Q: The target is a nucleotidyltransferase family protein from Hyphomicrobiales, with this sequence: MRRDEVIARLKQAEPALRARGIRRAAVFGSVARGDNRPDSDIDILVEFEPGSEGSIYDYIRLKEYVASLFEGPVDVIDRDALKPHLRAPAARDTVYAF

The starting antibody Fv, numbered sequentially along its heavy (HC) and light (LC) chains, is: VH: QVQLQESGPGLVAPSQSLSITCTVSGFSLTRYNVNWVRQPPGKGLEWLGMIRYDGSTVYNSALKSRLSISKDNSKSQVFLKMNSLHTDDTARYYCARRKNQGLAYWGQGTTLTVSS VL: DIVLTQSPASLSASVGETVTITCRASGNLFGFLAWYQQKQGKSPQLLVYSASNLEDGVPSRFSGSGSGTQYSLKINSLQPEDFGSYYCQHSEAFIITFGGGTKLEIK

Structure prediction before any mutation:
């Protein structure tokens, strides 16, 4: 799936994602760089609204909701769950939809 | 070219089990999800469940206790099993795949009749 | 637990007329609604996805619209091949729900 298509689908879903407490969503990794194979996994980064932390079950359901926007393998990463030393490298390969 | 084709027993007695096979081509079961949908004669469409690329399953909650979906990635086959059949399970059974936000690819369907 | 209610349940129309079929949802669909056509004895065919995007190969006389809880399929200048059944469909977190259907018959 191409970067443009991933971004467009995230933008279409923005109201639904915001209703679930997501303030920003992005594609990162090989799809974001444009060097992915047609079969490459889709890497999605999400950022939550401040103070919107829920239970671990809410988090799991939210990750599954984001994954359901796409066919096939999707990895959904909470930006705040990244270790500090990984945040700068991830940001360089990130294209925000919103 | 994406294709899906269902095959099944045609006629089954009540209380027995159903097994229907969906054979796919033009895409890999390791990359795409496959859905099952049925339609009783003269009635609407009812989603039964899905098997995901990773083998995990999602079921219609009303039927979950009787359904099992599995697959063989190497044979490009998806299997629908349903236990404890009633005459109400008489329907045309389809497998289908999503393209975008809709089910763009459908098999021709196979008819199951549950009758004594 | 989203419920989709289609109206009308059946509709009679003549070739050349314009018709509109509606789908009402019990909750916000956020535009994730699809429309299907099914002719007698055939598999369903996707017409519209994401409320208003026309599937490849579908004639431009078909159009979808709507937001929130209310969606419509419009068919301009009906042709003989347009008679059949129409279904709306929503998906959320892998769960798929169909509307009850609308049968479009020749007058």

A: All structures and outcomes here are model predictions, untested by experiment.

Q: Is HC p.Arg98Lys/LC p.Phe30Lys/LC p.Phe94Tyr an improvement or a regression over the starting reference?

A: Neither; predicted binding is on par, so the reference stays. HC Arg98 salt-bridges target Glu71 and hydrogen-bonds the Ser68 backbone, whereas lysine only rests against Glu71. LC Lys30 keeps target Ala16 but loses Pro15, and LC Tyr94 trades target Ala67 contact for a Ser68 backbone bond. Losses and gains may cancel.

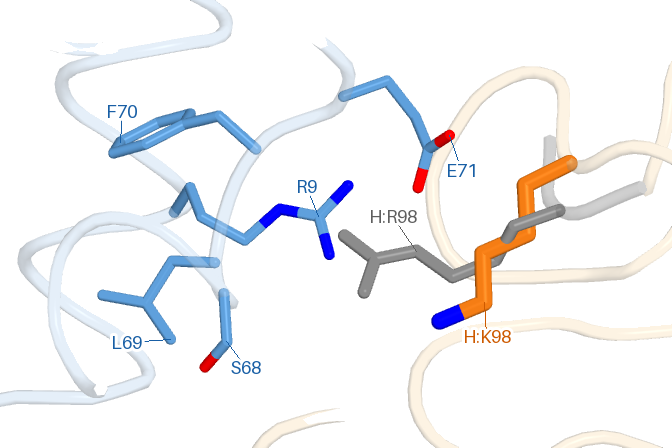
HC p.Arg98Lys near target Arg9, Ser68 and Glu71, with the old side chain gray, the new one orange and target residues blue. The close-ups each come from a single predicted structure, whose polar contacts are dashed; some don't hold up in repeat predictions, and the text doesn't count them.

Q: Should LC p.Phe30Met/p.Phe32His/p.Ala93His be considered a gain-of-binding variant?

A: No, predicted binding falls sharply, and no reliable complex emerges. In the reference, LC Phe30 and Phe32 cover a target helix at Gln12, Ala13, Pro15 and Ala16, while LC Ala93 grazes target Tyr65 and Ser68. Lost aromatic packing or crowding could be responsible, but the mutations cannot be separated.

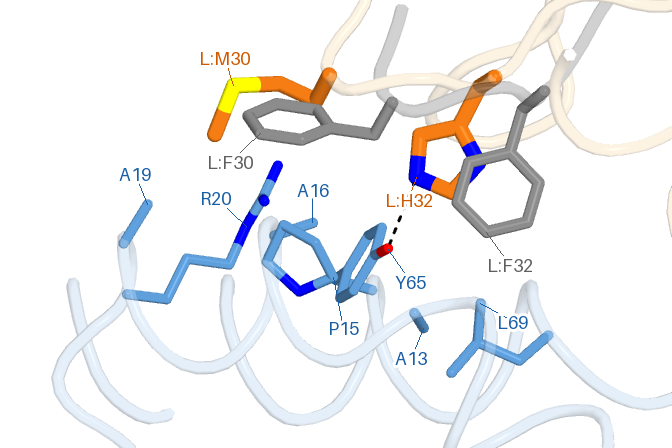
LC p.Phe32His and p.Phe30Met near target Ala13, Pro15 and Ala16.

Q: Is HC p.Tyr53Arg/LC p.Phe32Leu/LC p.Phe94Met a stronger binder?

A: No, it is predicted to be far weaker, without a dependable binding mode. It removes the rings that lie against target Gly72 and Pro73, Gln12 and Ala13, and Ala67 and Ser68, respectively. Such small residues may favor flat partners, though no single mutation can be blamed.

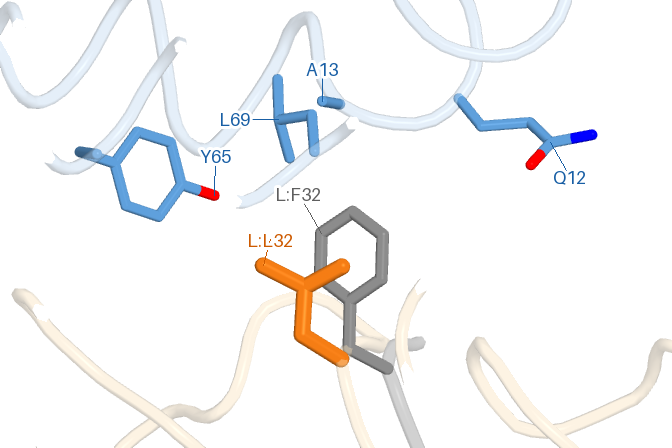
LC p.Phe32Leu near target Gln12, Ala13 and Leu69.

Q: Is HC p.Tyr53Leu/LC p.Phe30Leu/LC p.Phe94Ile harmful or helpful?

A: Very harmful, the predictions suggest, and its position on the target is uncertain. The replacements are all hydrophobic, so greasiness alone seems insufficient to replace these rings together against target Pro73, Pro15 and Ala67.

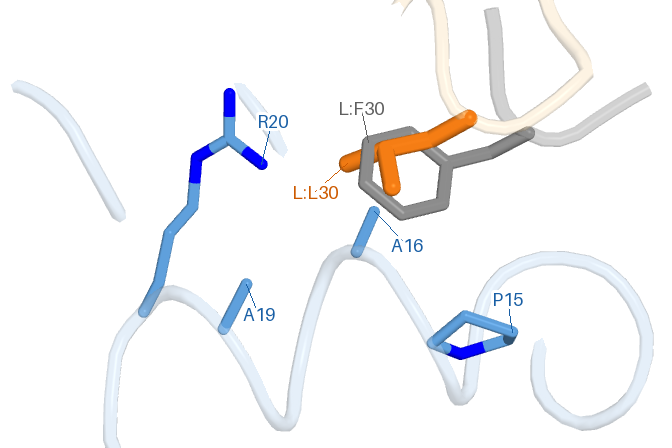
LC p.Phe30Leu near target Pro15, Ala16 and Arg20.

Q: Does HC p.Arg31Gln/p.Arg98Tyr/p.Gln101Glu improve on the reference or regress?

A: It is a large predicted regression, with no trustworthy docking. In the reference, HC Arg31 leans on target Asp39, HC Arg98 pairs with target Glu71, and HC Gln101 bonds to the target's Leu69 backbone. Removing positive charges and adding a negative one plausibly suits this acidic neighborhood poorly.

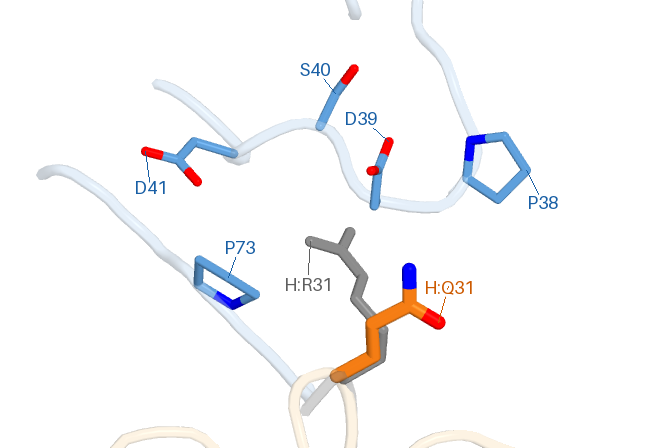
HC p.Arg31Gln near target Asp39, Asp41 and Pro73.

Q: Does HC p.Asn33His count as a gain of binding?

A: No, predicted binding is neutral, and it is not kept. In CDR-H1, a backbone hydrogen bond to target Glu71 gives way to histidine packing against that residue, apparently an even exchange.

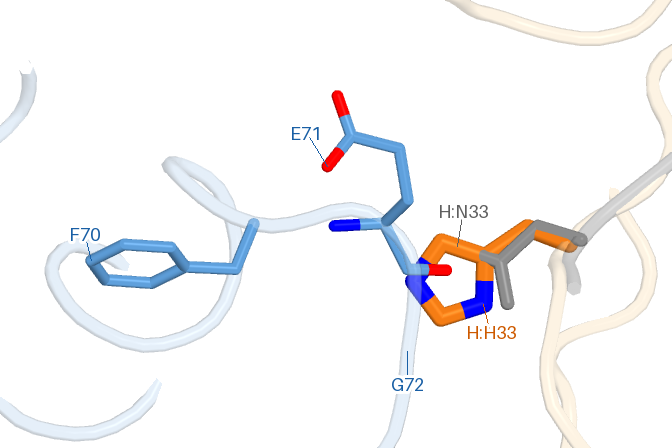
HC p.Asn33His beside target Phe70, Glu71 and Gly72.

Q: Does HC p.Gln101Tyr bind more strongly?

A: No, it is expected to be weaker. In CDR-H3, glutamine's hydrogen bond to the target's Leu69 backbone is replaced by one to the Arg9 backbone, plus packing on both residues. The contacts don't explain the loss, though the ring may be too bulky.

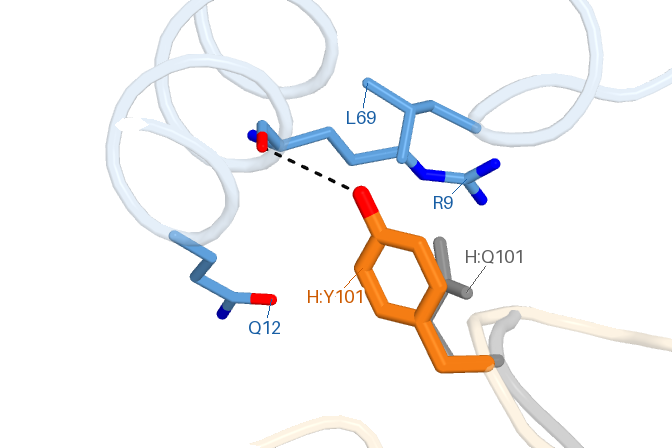
HC p.Gln101Tyr near target Arg9, Gln12 and Leu69.

Q: Does HC p.Val58Ile help or harm?

A: Neither, according to the predictions, so the reference is unchanged. Neither side chain at this CDR-H2 position touches the target consistently. HC Asn33 loses its backbone bond to target Glu71 at no apparent cost.

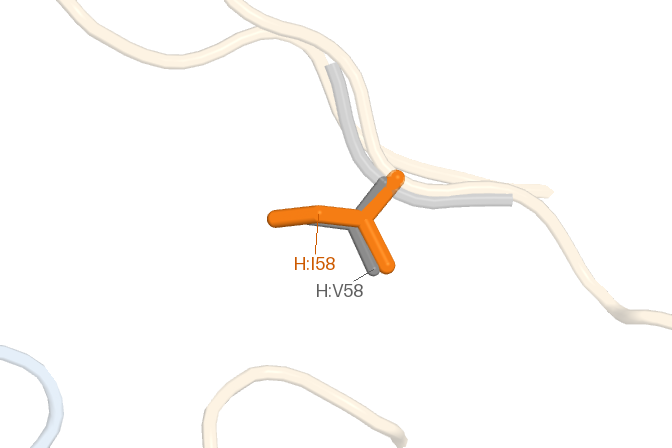
HC p.Val58Ile, with no target residue close enough to be drawn.

Q: For binding, is HC p.Arg31Gly an improvement or a regression?

A: A predicted regression. Arginine reaches Asp39 in an acidic target loop, while glycine merely brushes target Glu71 and Gly72. A new backbone bond between HC Lys99 and target Arg9 apparently cannot make up for the lost reach and charge.

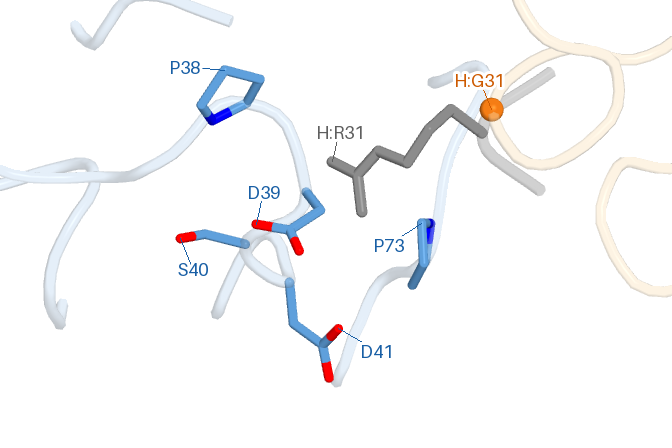
HC p.Arg31Gly near target Asp39, Ser40 and Asp41.

Q: Should HC p.Gln101Leu be considered a gain-of-binding variant?

A: Yes, it gains predicted binding and becomes the reference. Leucine gives up glutamine's bond to target Leu69, packs against Arg9 and Leu69, and makes a backbone hydrogen bond to Glu71. HC Arg98 also bonds to the target's Phe70 backbone and no longer sits near the like-charged target Arg9. Since tyrosine packs against the same residues yet fares worse, leucine's smaller size may be what fits.

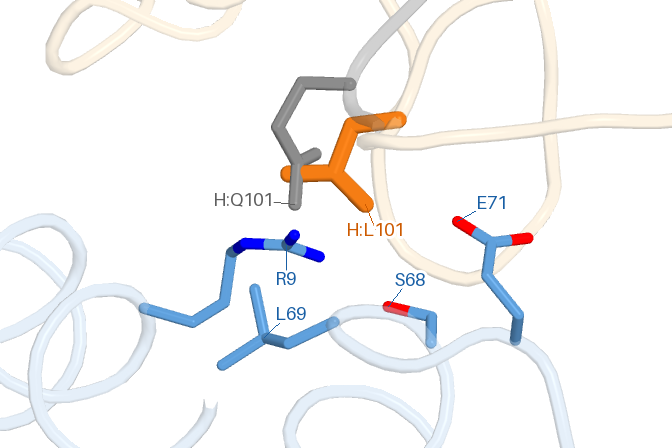
HC p.Gln101Leu among target Arg9, Leu69 and Glu71.

Q: Is LC p.Phe32Trp a stronger binder than this reference?

A: No, it is modelled as weaker. Tryptophan preserves this CDR-L1 residue's packing on target Gln12, Ala13 and Leu69 and adds a hydrogen bond to Tyr65. Those contacts leave the decline unexplained; the larger ring may fit poorly between the helices.

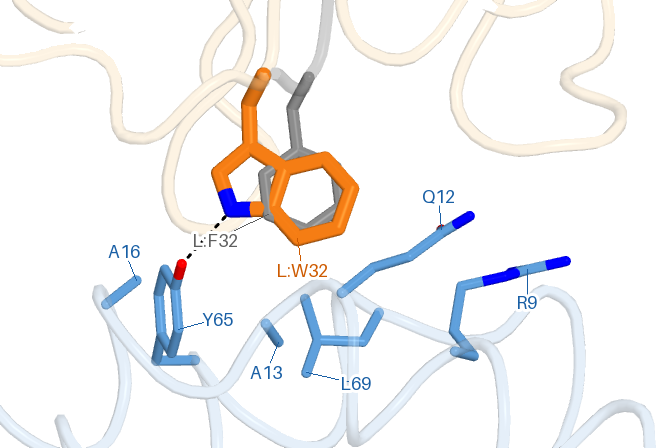
LC p.Phe32Trp near target Gln12, Ala13, Tyr65 and Leu69.

Q: Is HC p.Asn100Lys harmful or helpful?

A: Harmful, by prediction. Asparagine lightly touches target Arg9 and Glu71, and lysine only skims Glu71, forming no salt bridge. HC Leu101 loses its backbone bond to target Glu71, and HC Arg98 is again close to target Arg9. Extra positive charge here may unsettle CDR-H3.

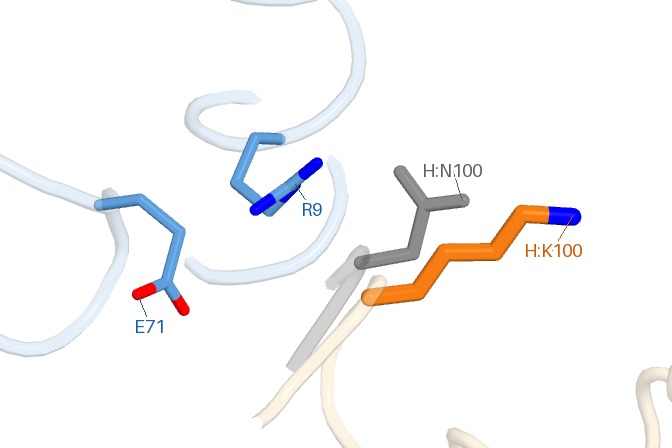
HC p.Asn100Lys near target Arg9 and Glu71.

Q: Is HC p.Asn33His/HC p.Ser56Lys/LC p.Asn53Ser an improvement or a regression?

A: A predicted improvement, and all three mutations enter the reference. HC His33 packs against target Glu71, which asparagine now scarcely reaches. HC Lys56 comes just within reach of target Glu64, unlike serine, while LC position 53 has no steady contact either way. HC Arg98 loses its bond to target Ser68. Histidine alone is neutral in the starting design, so the source of the gain is unresolved.

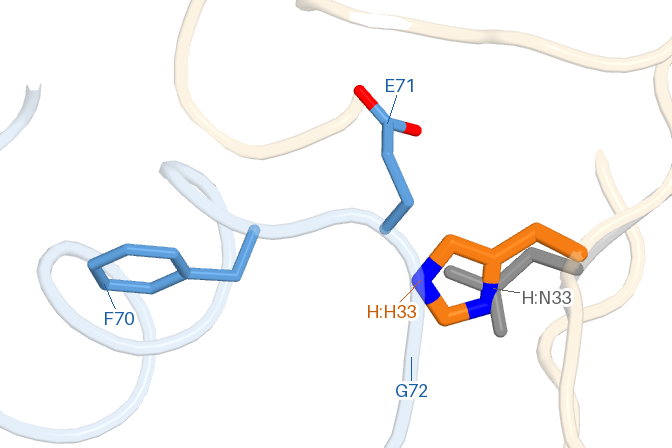
HC p.Asn33His near target Phe70, Glu71 and Gly72.

Q: Does HC p.Tyr32Arg count as a gain of binding?

A: Yes, binding is predicted to rise, making this the reference. Tyrosine hardly touches target Glu71 in this background, whereas arginine lies against it. Complementary charge may help, although no salt bridge appears. The gain comes despite HC Arg31 losing contact with target Asp39 and Ser40 in this comparison.

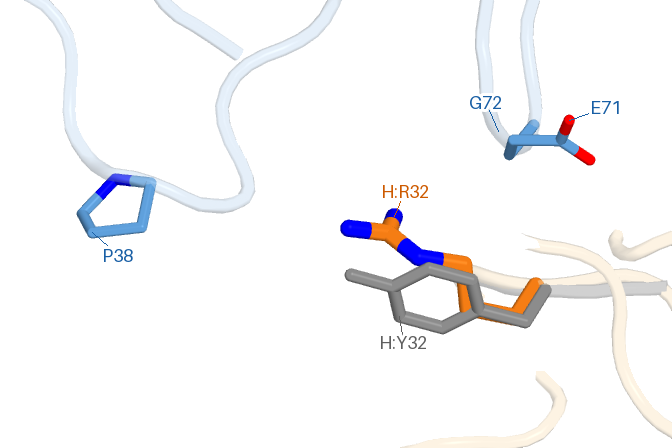
HC p.Tyr32Arg near target Pro38, Glu71 and Gly72.

Q: Does HC p.Arg98Leu bind more strongly?

A: No, it is expected to bind about as well, so arginine stays. Leucine keeps the packing on target Glu71 without the salt bridge, and HC Leu101 loses contact with target Arg9. That salt bridge seems dispensable here.

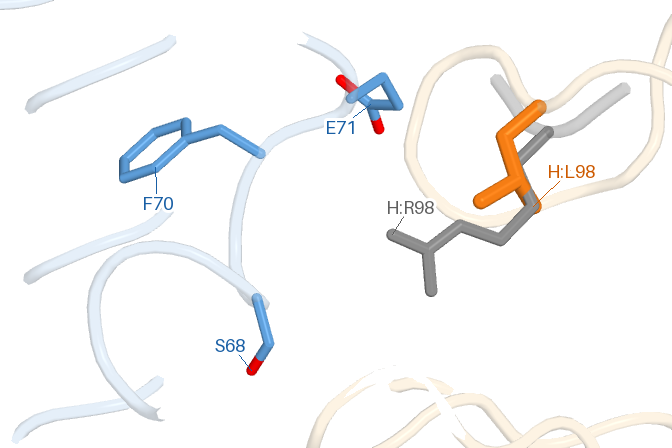
HC p.Arg98Leu near target Ser68, Phe70 and Glu71.

Q: Which design is best overall?

A: The one carrying HC p.Tyr32Arg/p.Asn33His/p.Ser56Lys/p.Gln101Leu and LC p.Asn53Ser. It is predicted to bind far better than the start, with a confidently modelled interface. Its sequence is: VH: QVQLQESGPGLVAPSQSLSITCTVSGFSLTRRHVNWVRQPPGKGLEWLGMIRYDGKTVYNSALKSRLSISKDNSKSQVFLKMNSLHTDDTARYYCARRKNLGLAYWGQGTTLTVSS VL: DIVLTQSPASLSASVGETVTITCRASGNLFGFLAWYQQKQGKSPQLLVYSASSLEDGVPSRFSGSGSGTQYSLKINSLQPEDFGSYYCQHSEAFIITFGGGTKLEIK

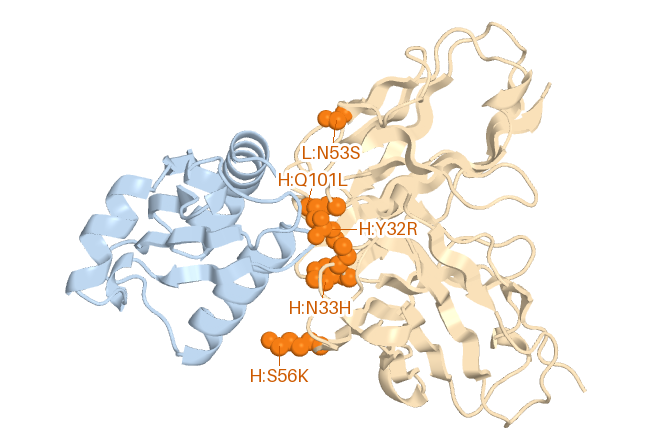
The final complex, with the target pale blue, the binder pale orange and side chains that differ from the start as orange spheres.

Q: What does this target want from a binder?

A: The predictions favor surrounding target Glu71 with HC Arg32, His33 and a residue at 98 that packs against it, whether arginine or leucine. HC 101 prefers a medium-sized hydrophobic side chain against target Arg9 and Leu69, beside an uncharged HC Asn100.

Nearby target charges have complementary partners. In the final model, HC Arg31 does engage the acidic loop, bonding to the Asp39 backbone and pairing with Asp41. HC Arg52 pairs with target Glu64, and LC Glu92 with target Arg20, though neither is varied.

Aromatic rings cover the remaining surface: LC Phe30 and Phe32 on the helix bearing Gln12 to Ala16, LC Phe94 on target Ala67 and Ser68, and HC Tyr53 on target Gly72 and Pro73. LC Lys30 and Tyr94 are tolerated in one combination, but the predictions disfavor replacing several rings with nonaromatic side chains at once. They also argue against tyrosine at HC 101, tryptophan at LC 32, lysine at HC 100 and glycine at HC 31.